# Mutating a minibinder at an exposed strand of HypA

This site on HypA, a hydrogenase maturation factor from Desulfovibrio, posed a mixed chemical problem. A strand offered backbone hydrogen bonds, but along it and the neighbouring helix, hydrophobic side chains lay among charged and polar ones. A binder had to cover the former while accommodating the latter.

Target sequence: MHELALAQGMLDIATEELSRHNCKRLTLLRVNVGAMSGVVPECLDFAFSSLVQGTVHEGARLEIVKIPLKLKCICGEEFEADNGPFDLPACPKCGEVIGHRVLAGKEMQVDWIEGE

Starting 78-residue minibinder: PLPPNIDFEDEAEVEEYIEEAVREAMPDAEAVDVTVDGNFFDITITTDGKTKEYLLPDDEDAFEYRLNLFLQYLREQQ

Structure prediction before any mutation:
């Protein structure tokens, strides 16, 4: 599963970095997940919860910030799209559906890690 | 936007800037310690005798944005 491998990788980085500083337990991992990241937030959350269960990190929370798709049309209009990656968003000003530049929504990155 | 005078190659300046911002957001903090460690800003905060550690990626392009989000998070914890 793509989300399981991603969750495992983030957990490995987080716990390794925390172990370098007298911290024994991860309590929170906060991440940005864009609408066009290819990551399903609910699947990522489930995978993370499954991976920490039964470990010293059990109870750690994954906080997911969903980042909407933000586009810039060739006409200059900047707009947010509700659509998933399978729908072609139309510019609300000129109606164009192709050639948009992605300004935001591809994120898959850590905001911060909390430990104790 | 980024403070015009902060030099990200000067780790002590960055550490001091973050520490002052955290102390302002959490005036009741008993201790705040900030170091640059690998690819992270390592922020240790002690309140009510309890110490928590926060690791923020040291991405210069997102520095002000991420720090402001983190400071807001800290204010909400009080």
């Amino acid at each position: 599963m793509h989300e399981l491998a991603l969750a495992q990788g983030m957990l490995d980085i987080a716990t390794e970095e925390l172990s370098r500083h007298n911290c024994k337990r991860l309590t929170l991992l906060r991440v940005n997940v864009g609408a066009m990241s290819g990551v399903v937030p609910e699947c990522l959350d489930f995978a993370f919860s499954s991976l920490v269960q039964g470990t010293v990190h059990e109870g750690a929370r994954l906080e997911i910030v969903k980042i909407p798709l933000k586009l810039k049309c060739i006409c200059g209009e900047e707009f947010e799209a509700d659509n998933g990656p399978f729908d072609l968003p139309a510019c609300p000003k000129c109606g164009e559906v192709i050639g948009h530049r992605v300004l935001a929504g591809k994120e898959m990155q850590v905001d911060w890690i909390e430990g104790e | 936007p980024l403070p015009p005078n902060i030099d990200f190659e000067d780790e002590a300046e960055v550490e001091e800037y973050i520490e002052e911002a955290v102390r302002e957001a959490m005036p009741d903090a008993e201790a705040v310690d900030v170091t640059v460690d690998g690819n992270f800003f390592d922020i240790t905060i002690t309140t009510d005798g309890k110490t928590k550690e926060y690791l923020l990626p040291d991405d210069e392009d997102a520095f002000e944005y991420r720090l402001n989000l983190f400071l807001q998070y800290l204010r909400e914890q009080q």

All structures and binding effects described here, however plausible, were computed rather than measured. Each round mutated the working design, meaning the best binder up to that point.

## Round 1: aspartate 37 to leucine, leucine 55 to phenylalanine

Asp37, on the binder's first strand, hydrogen-bonded to target His21. Leu55, on its third, touched target Glu17, Leu18 and Ile113 and paired with the Ile113 backbone. Swapped into the working design, the mutations severely impaired predicted binding. No reliable complex emerged, so neither could be blamed individually.

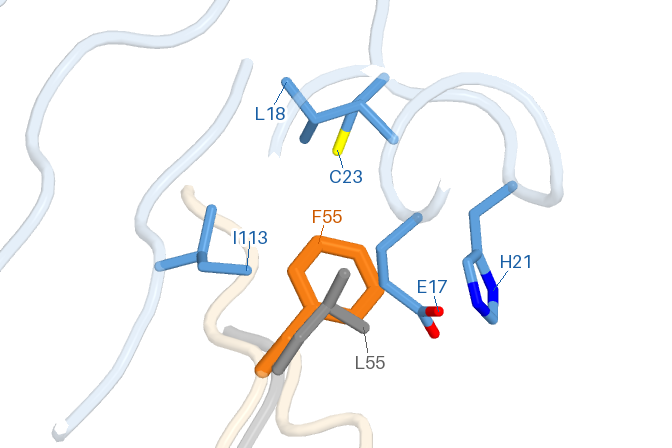
Leucine 55 to phenylalanine near target Glu17, Leu18 and Ile113, with the old side chain gray, the new one orange and target residues blue. Here and below, any dashes link polar atoms that lie close in one sampled model; the description keeps to bonds found in a majority of the models.

## Round 2: phenylalanine 40 to tyrosine, lysine 52 to threonine

Phe40, on the binder's second strand, rested against target Glu17 and Ile113, while Lys52, on the third, formed a salt bridge with target Glu114. Carrying both mutations, the binder was predicted to bind worse. It docked differently, with Tyr40 against target Met36 and Thr52 against target Arg101. The added hydroxyl or lost charge may have disfavored the original placement.

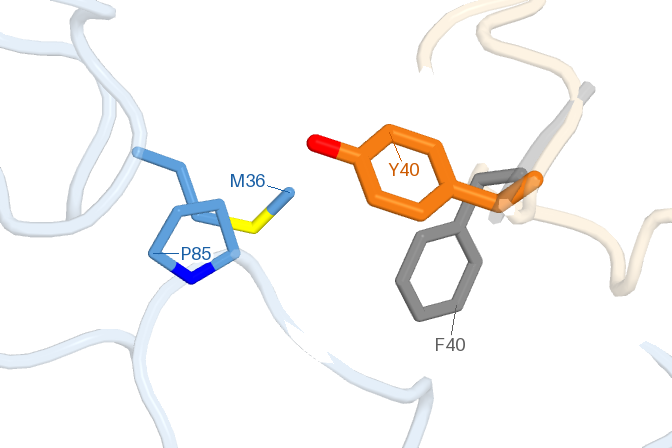
Phenylalanine 40 to tyrosine near target Met36 and Pro85, with the old binder overlaid on the new pose.

## Round 3: aspartate 42 to proline, arginine 66 to lysine

The binder's second-strand Asp42 hydrogen-bonded to target His21, and Arg66, on its second helix, to the backbone of target Val110 and Asp111. Under these mutations, computed affinity fell sharply. Docking became uncertain, possibly because proline disturbed the strand or lysine could not reproduce arginine's hydrogen bonds.

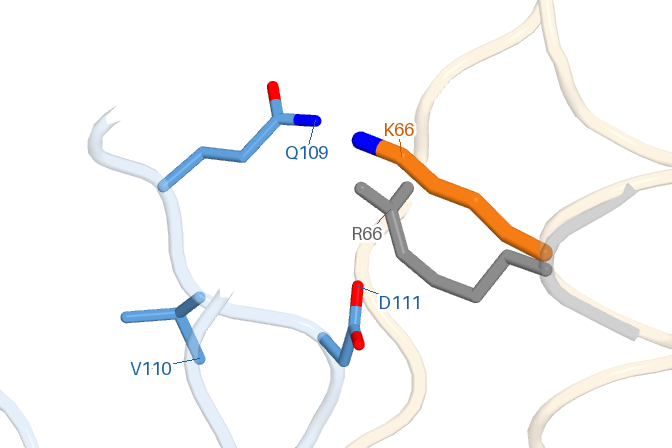
Arginine 66 to lysine, overlaid on the earlier pose, near target Val110 and Asp111.

## Round 4: aspartate 37 to arginine, tyrosine 54 to glycine

Binder Asp37 hydrogen-bonded to target His21, and third-strand Tyr54 to target Glu114. Next to the working design, the variant was predicted to bind far worse. Its position was unresolved. Glycine may have loosened the strand, and the charge reversal at 37 may also have cost binding.

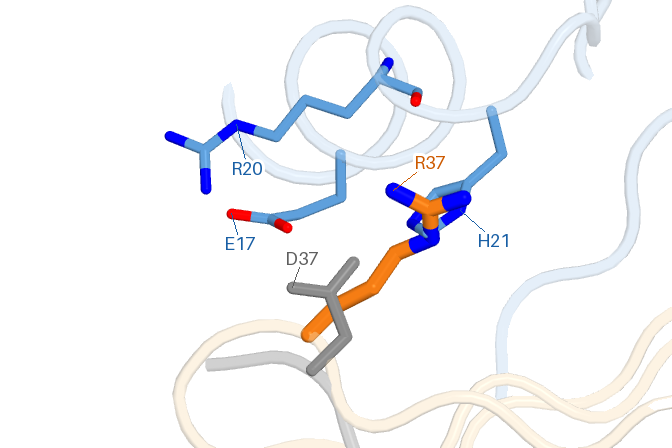
Aspartate 37 to arginine, overlaid on the earlier pose, near target Glu17, Arg20 and His21.

## Round 5: lysine 52 to arginine, phenylalanine 70 to alanine

Binder Lys52 paired with target Glu114, and second-helix Phe70 leaned on target Trp112. In the predictions, this mutant looked like a large step backward. No dependable binding mode was found. Alanine probably covered the tryptophan poorly, although arginine could not be assumed harmless just because it kept the charge.

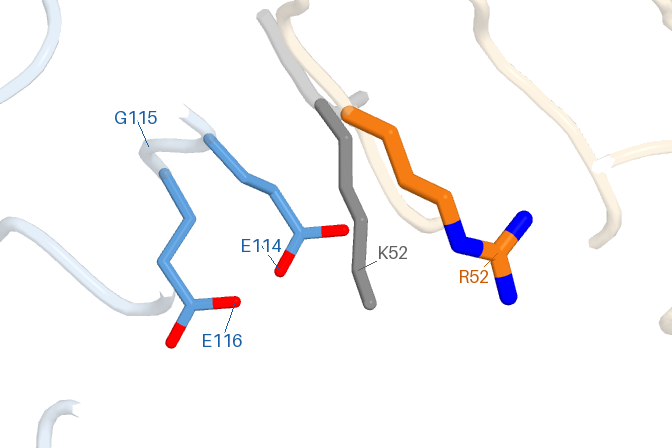
Lysine 52 to arginine, overlaid on the earlier pose, near target Glu114 and Glu116.

## Round 6: leucine 55 to glutamate, tyrosine 73 to glutamine

Binder Leu55 sat among target Glu17, Leu18 and Ile113. Second-helix Tyr73 touched target Leu28 and Trp112 and hydrogen-bonded to Glu114. Introduced into the working design, the mutations greatly weakened modelled binding. The complex was poorly defined. Both reduced hydrophobic surface, and the new glutamate may have repelled target Glu17.

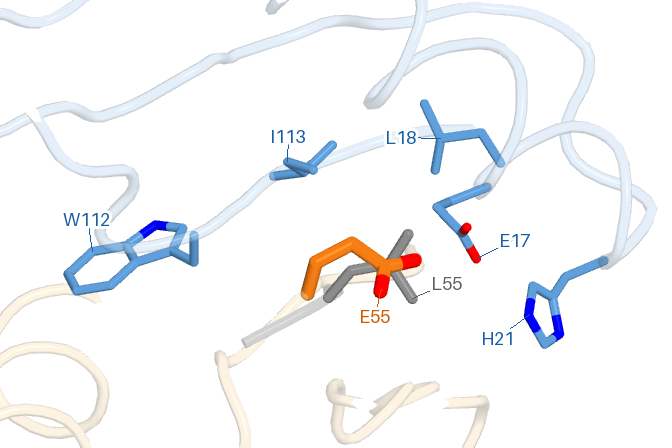
Leucine 55 to glutamate, overlaid on the earlier pose, near target Glu17, Leu18 and Ile113.

## Round 7: lysine 52 to phenylalanine, leucine 55 to arginine

Binder Lys52 bridged to target Glu114, while Leu55 covered target Leu18 and Ile113. With these mutations, the binder was expected to bind far worse. It could not be placed reliably, plausibly because charge was removed beside an acid and added to a largely hydrophobic patch.

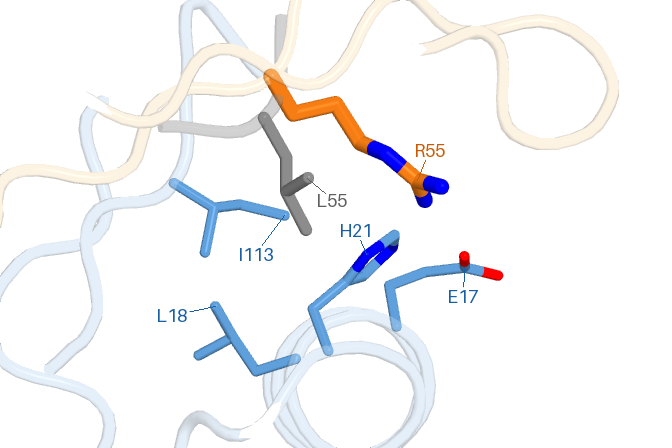
Leucine 55 to arginine, overlaid on the earlier pose, near target Leu18 and Ile113.

## Round 8: leucine 55 to phenylalanine, proline 57 to arginine

On the binder's third strand, Leu55 contacted target Glu17, Leu18 and Ile113, and Pro57 touched only target Val110. Under these mutations, predicted affinity rose, and the variant became the working design.

Phe55 kept the backbone bond to target Ile113 and lay against Glu17, His21 and Ile113. Arg57 hydrogen-bonded to target Gln109 and the Val110 backbone, and made both a salt bridge and a backbone pairing with Asp111. Binder Arg66 lost its bond to that aspartate's backbone. Proline lacks an amide hydrogen, so replacing it probably extended the strand pairing, though the mutations' contributions were not separated. Since Phe55 was accommodated here, suspicion for round 1 shifted to Leu37.

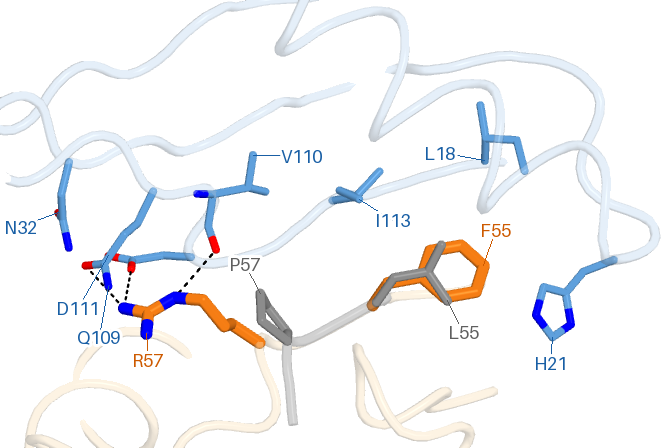
Leucine 55 to phenylalanine and proline 57 to arginine near target His21, Gln109, Asp111 and Ile113.

## Round 9: lysine 50 to arginine, glutamine 77 to lysine

Neither the binder's third-strand Lys50 nor its second-helix Gln77 touched the target consistently. Compared with the working design, the variant was predicted to bind worse. Yet Lys77 gained a salt bridge to target Glu114, and binder Arg66 gained one to target Asp111. The contacts did not explain the decline.

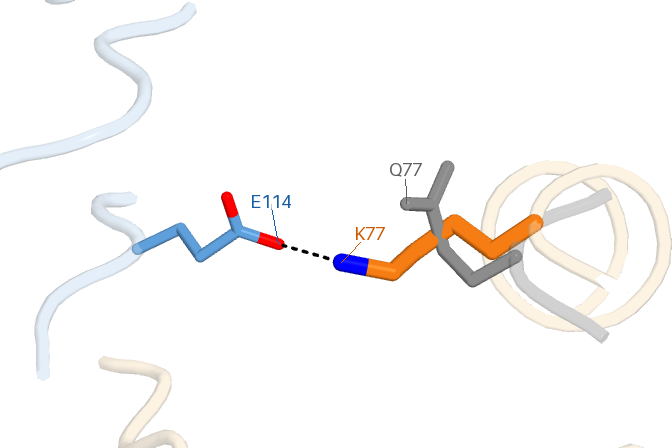
Glutamine 77 to lysine near target Glu114.

## Round 10: asparagine 39 to arginine, arginine 57 to methionine

Asn39, in a binder loop, had no lasting contact, whereas Arg57 engaged target Gln109, Val110 and Asp111. This mutant looked like a step backward in computed binding. Arg39 only grazed target Ile13, and binder Phe40 lost contact with Val110. Met57 kept the backbone pairing but lost arginine's other hydrogen bonds and salt bridge, suggesting that the side chain itself mattered.

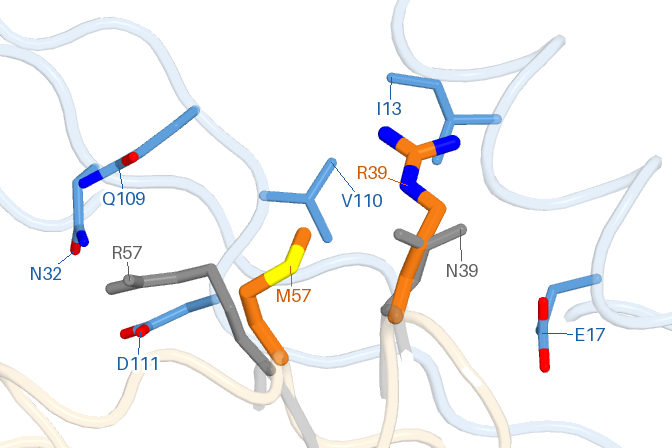
Arginine 57 to methionine and asparagine 39 to arginine near target Ile13, Gln109 and Asp111.

## Round 11: leucine 56 to arginine, leucine 69 to lysine

The binder's third-strand Leu56 and second-helix Leu69 both pressed against target Trp112. Placed in the working design, the mutations badly impaired predicted binding. No trustworthy arrangement remained, probably because charged side chains disrupted the hydrophobic cluster around the indole ring.

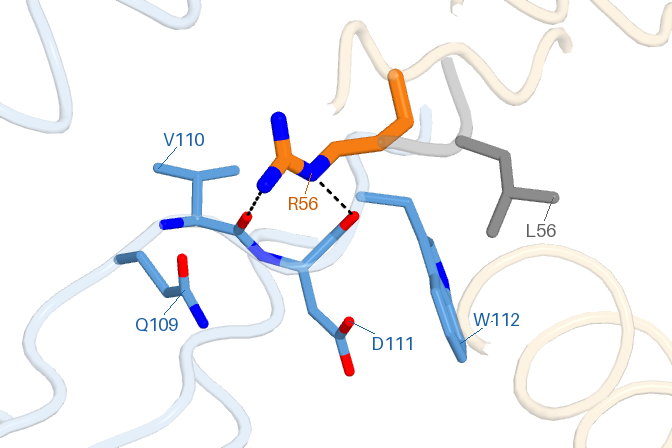
Leucine 56 to arginine near target Asp111 and Trp112.

## Round 12: lysine 52 to arginine, glutamate 53 to histidine

Binder Lys52 bridged to target Glu114. Its neighbour Glu53 hydrogen-bonded to target His21, touched Cys23 and paired with the Gly115 backbone. Carrying these mutations, the binder was modelled to bind far worse. Arg52 merely brushed the target, and His53 kept the Cys23 and Gly115 contacts but lost His21. The broken salt bridge was a plausible cause, consistent with the other replacements of Lys52.

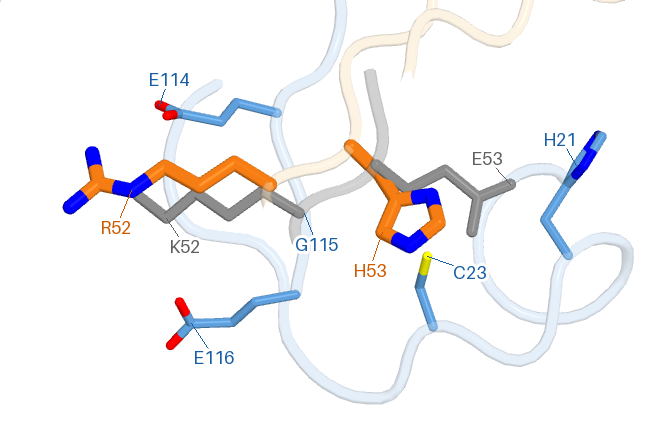
Glutamate 53 to histidine and lysine 52 to arginine near target His21, Cys23 and Glu114.

## Round 13: glutamate 53 to threonine, tyrosine 73 to leucine

Binder Glu53 contacted target His21, Cys23 and Gly115, while Tyr73 met target Leu28, Trp112 and Glu114. Under these mutations, expected affinity dropped steeply. The binding mode was uncertain. Leucine lacked tyrosine's ring and hydrogen-bonding hydroxyl, which may have mattered, but threonine could also have contributed.

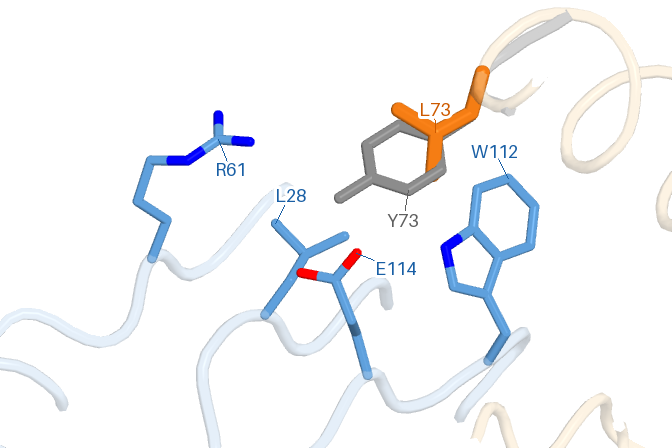
Tyrosine 73 to leucine, overlaid on the earlier pose, near target Leu28, Trp112 and Glu114.

## Round 14: glutamate 53 to aspartate, phenylalanine 55 to arginine

Binder Glu53 hydrogen-bonded to target His21, and Phe55 lay against target Glu17, His21 and Ile113. Beside the working design, this variant was predicted to bind far worse. No credible complex formed. As in round 7, arginine probably suited the hydrophobic patch poorly, while the effect of shortening residue 53 remained unknown.

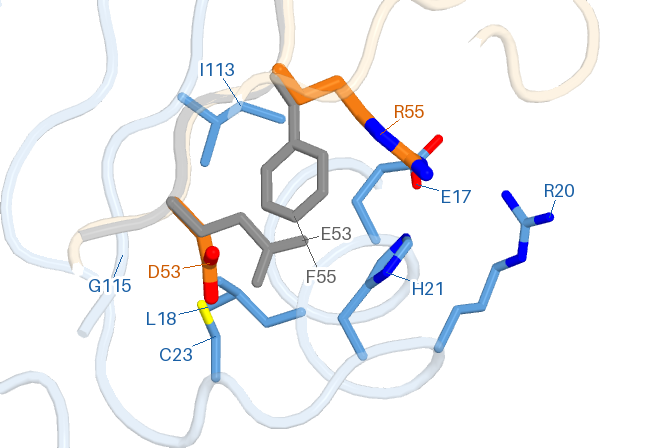
Phenylalanine 55 to arginine and glutamate 53 to aspartate, overlaid on the earlier pose, near target His21, Cys23 and Ile113.

## Round 15: aspartate 37 to lysine, leucine 69 to valine

In this working design, Asp37 formed a salt bridge with target Arg20 despite lying near the like-charged Glu17. Binder Leu69 touched target Trp112. The mutant looked like a major setback in predicted binding. Lys37 rested on target His21 and Val69 still reached Trp112, but binder Arg57 lost its Gln109 hydrogen bond and Asp111 salt bridge. Reversing the charge or shrinking the leucine may have shifted the wider interface.

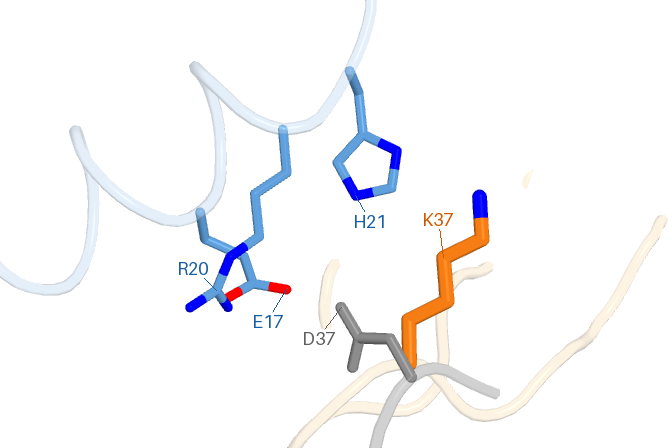
Aspartate 37 to lysine near target Glu17, Arg20 and His21.

## Round 16: aspartate 59 to asparagine, arginine 66 to tryptophan

Asp59, in a binder loop, skimmed target Gln109, and Arg66 lay against target Asp111. Swapped into the working design, the mutations sharply reduced computed binding. The binder had no well-defined placement. Tryptophan may have been too bulky, or the positive charge near Asp111 may have been missed.

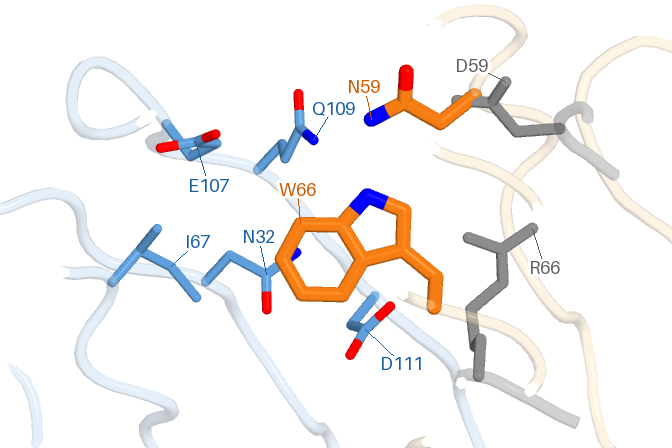
Arginine 66 to tryptophan and aspartate 59 to asparagine near target Gln109 and Asp111.

## Round 17: aspartate 42 to histidine, glutamate 53 to histidine

Binder Asp42 and Glu53 both hydrogen-bonded to target His21. Carrying the two histidines, the binder was predicted to bind better, and it became the working design.

His42 preserved the His21 hydrogen bond, while His53 retained target Cys23 and the Gly115 backbone pairing. No new contact explained the gain, though removing two acids may have eased repulsion from the acidic site. His53 had also appeared in round 12, which pointed to Arg52 as the liability there, unless His53 depended on His42.

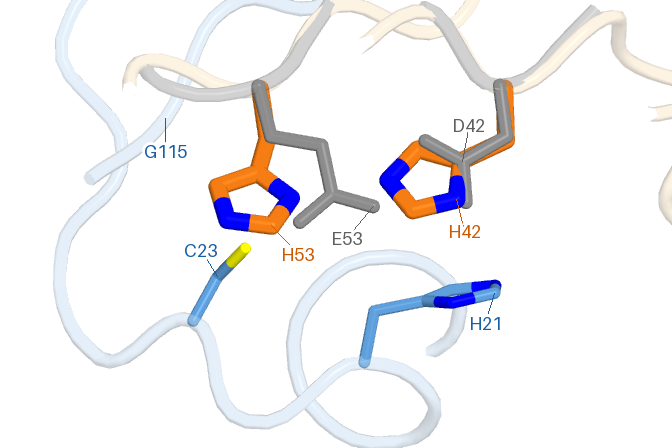
Glutamate 53 to histidine and aspartate 42 to histidine near target His21, Cys23 and Gly115.

## Round 18: aspartate 37 to arginine, phenylalanine 55 to leucine

Binder Asp37 now hydrogen-bonded to target His21, and Phe55 touched target Glu17, Leu18, His21 and Ile113. Under these mutations, modelled affinity fell markedly. Leu55 kept the same partners, but Arg37 touched His21 without a hydrogen bond, and binder Phe40 lost target Ile13 and Val110. Losing the aspartate was a likely cause, although the smaller leucine may have contributed.

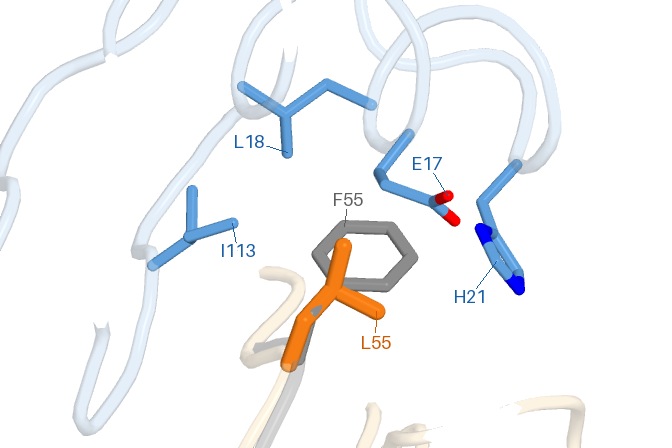
Phenylalanine 55 to leucine near target Glu17, Leu18, His21 and Ile113.

## Round 19: leucine 71 to alanine, glutamine 77 to lysine

Leu71 and Gln77, on the binder's second helix, made no persistent target contact. In predicted binding, the mutant looked about even with the working design, and it was not carried forward. Lys77 again formed a salt bridge with target Glu114, perhaps adding little because binder Lys52, Tyr54 and Tyr73 already engaged that acid.

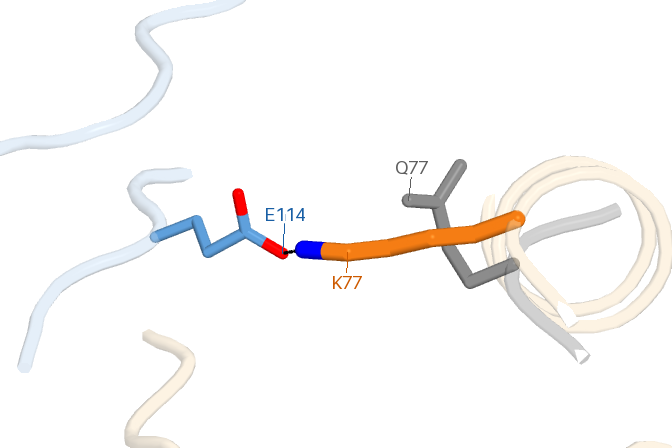
Glutamine 77 to lysine beside target Glu114.

## The resulting design

The best design combined the mutations of rounds 8 and 17, giving His42, His53, Phe55 and Arg57. It was predicted to bind far better than the start, with a confidently modelled interface.

Final sequence: PLPPNIDFEDEAEVEEYIEEAVREAMPDAEAVDVTVDGNFFHITITTDGKTKHYFLRDDEDAFEYRLNLFLQYLREQQ

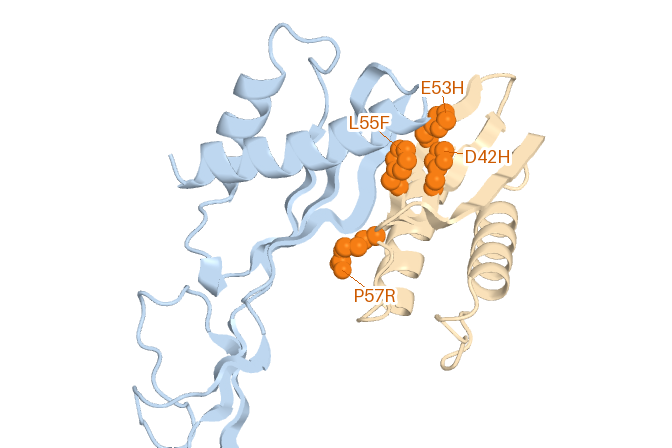
The final complex, with the target pale blue, the binder pale orange and side chains differing from the start as orange spheres.

## What the predictions favored

The predictions favored a binder strand whose residues 53, 55 and 57 paired with the backbone of target Gly115, Ile113 and Asp111. Hydrophobic side chains flanked it: binder Phe40 and Phe55 lay between target Ile113 and the helix, while binder Leu56, Leu69, Phe70 and Tyr73 surrounded target Trp112.

Among the binder's polar positions, they favored arginine at 57 for target Gln109 and Asp111, lysine at 52 and tyrosines at 54 and 73 for target Glu114, and arginine at 66 beside target Asp111. Near target His21 and Cys23, they favored aspartate at 37 with histidines at 42 and 53.

They disfavored variants that put charge at binder positions 55, 56 or 69, removed aromatic rings around target Trp112, introduced proline or glycine into the interface strands, or replaced binder Asp37 or Lys52. An extra salt bridge did not ensure better predicted binding. Because mutations always came in pairs, each single-position preference remained an inference.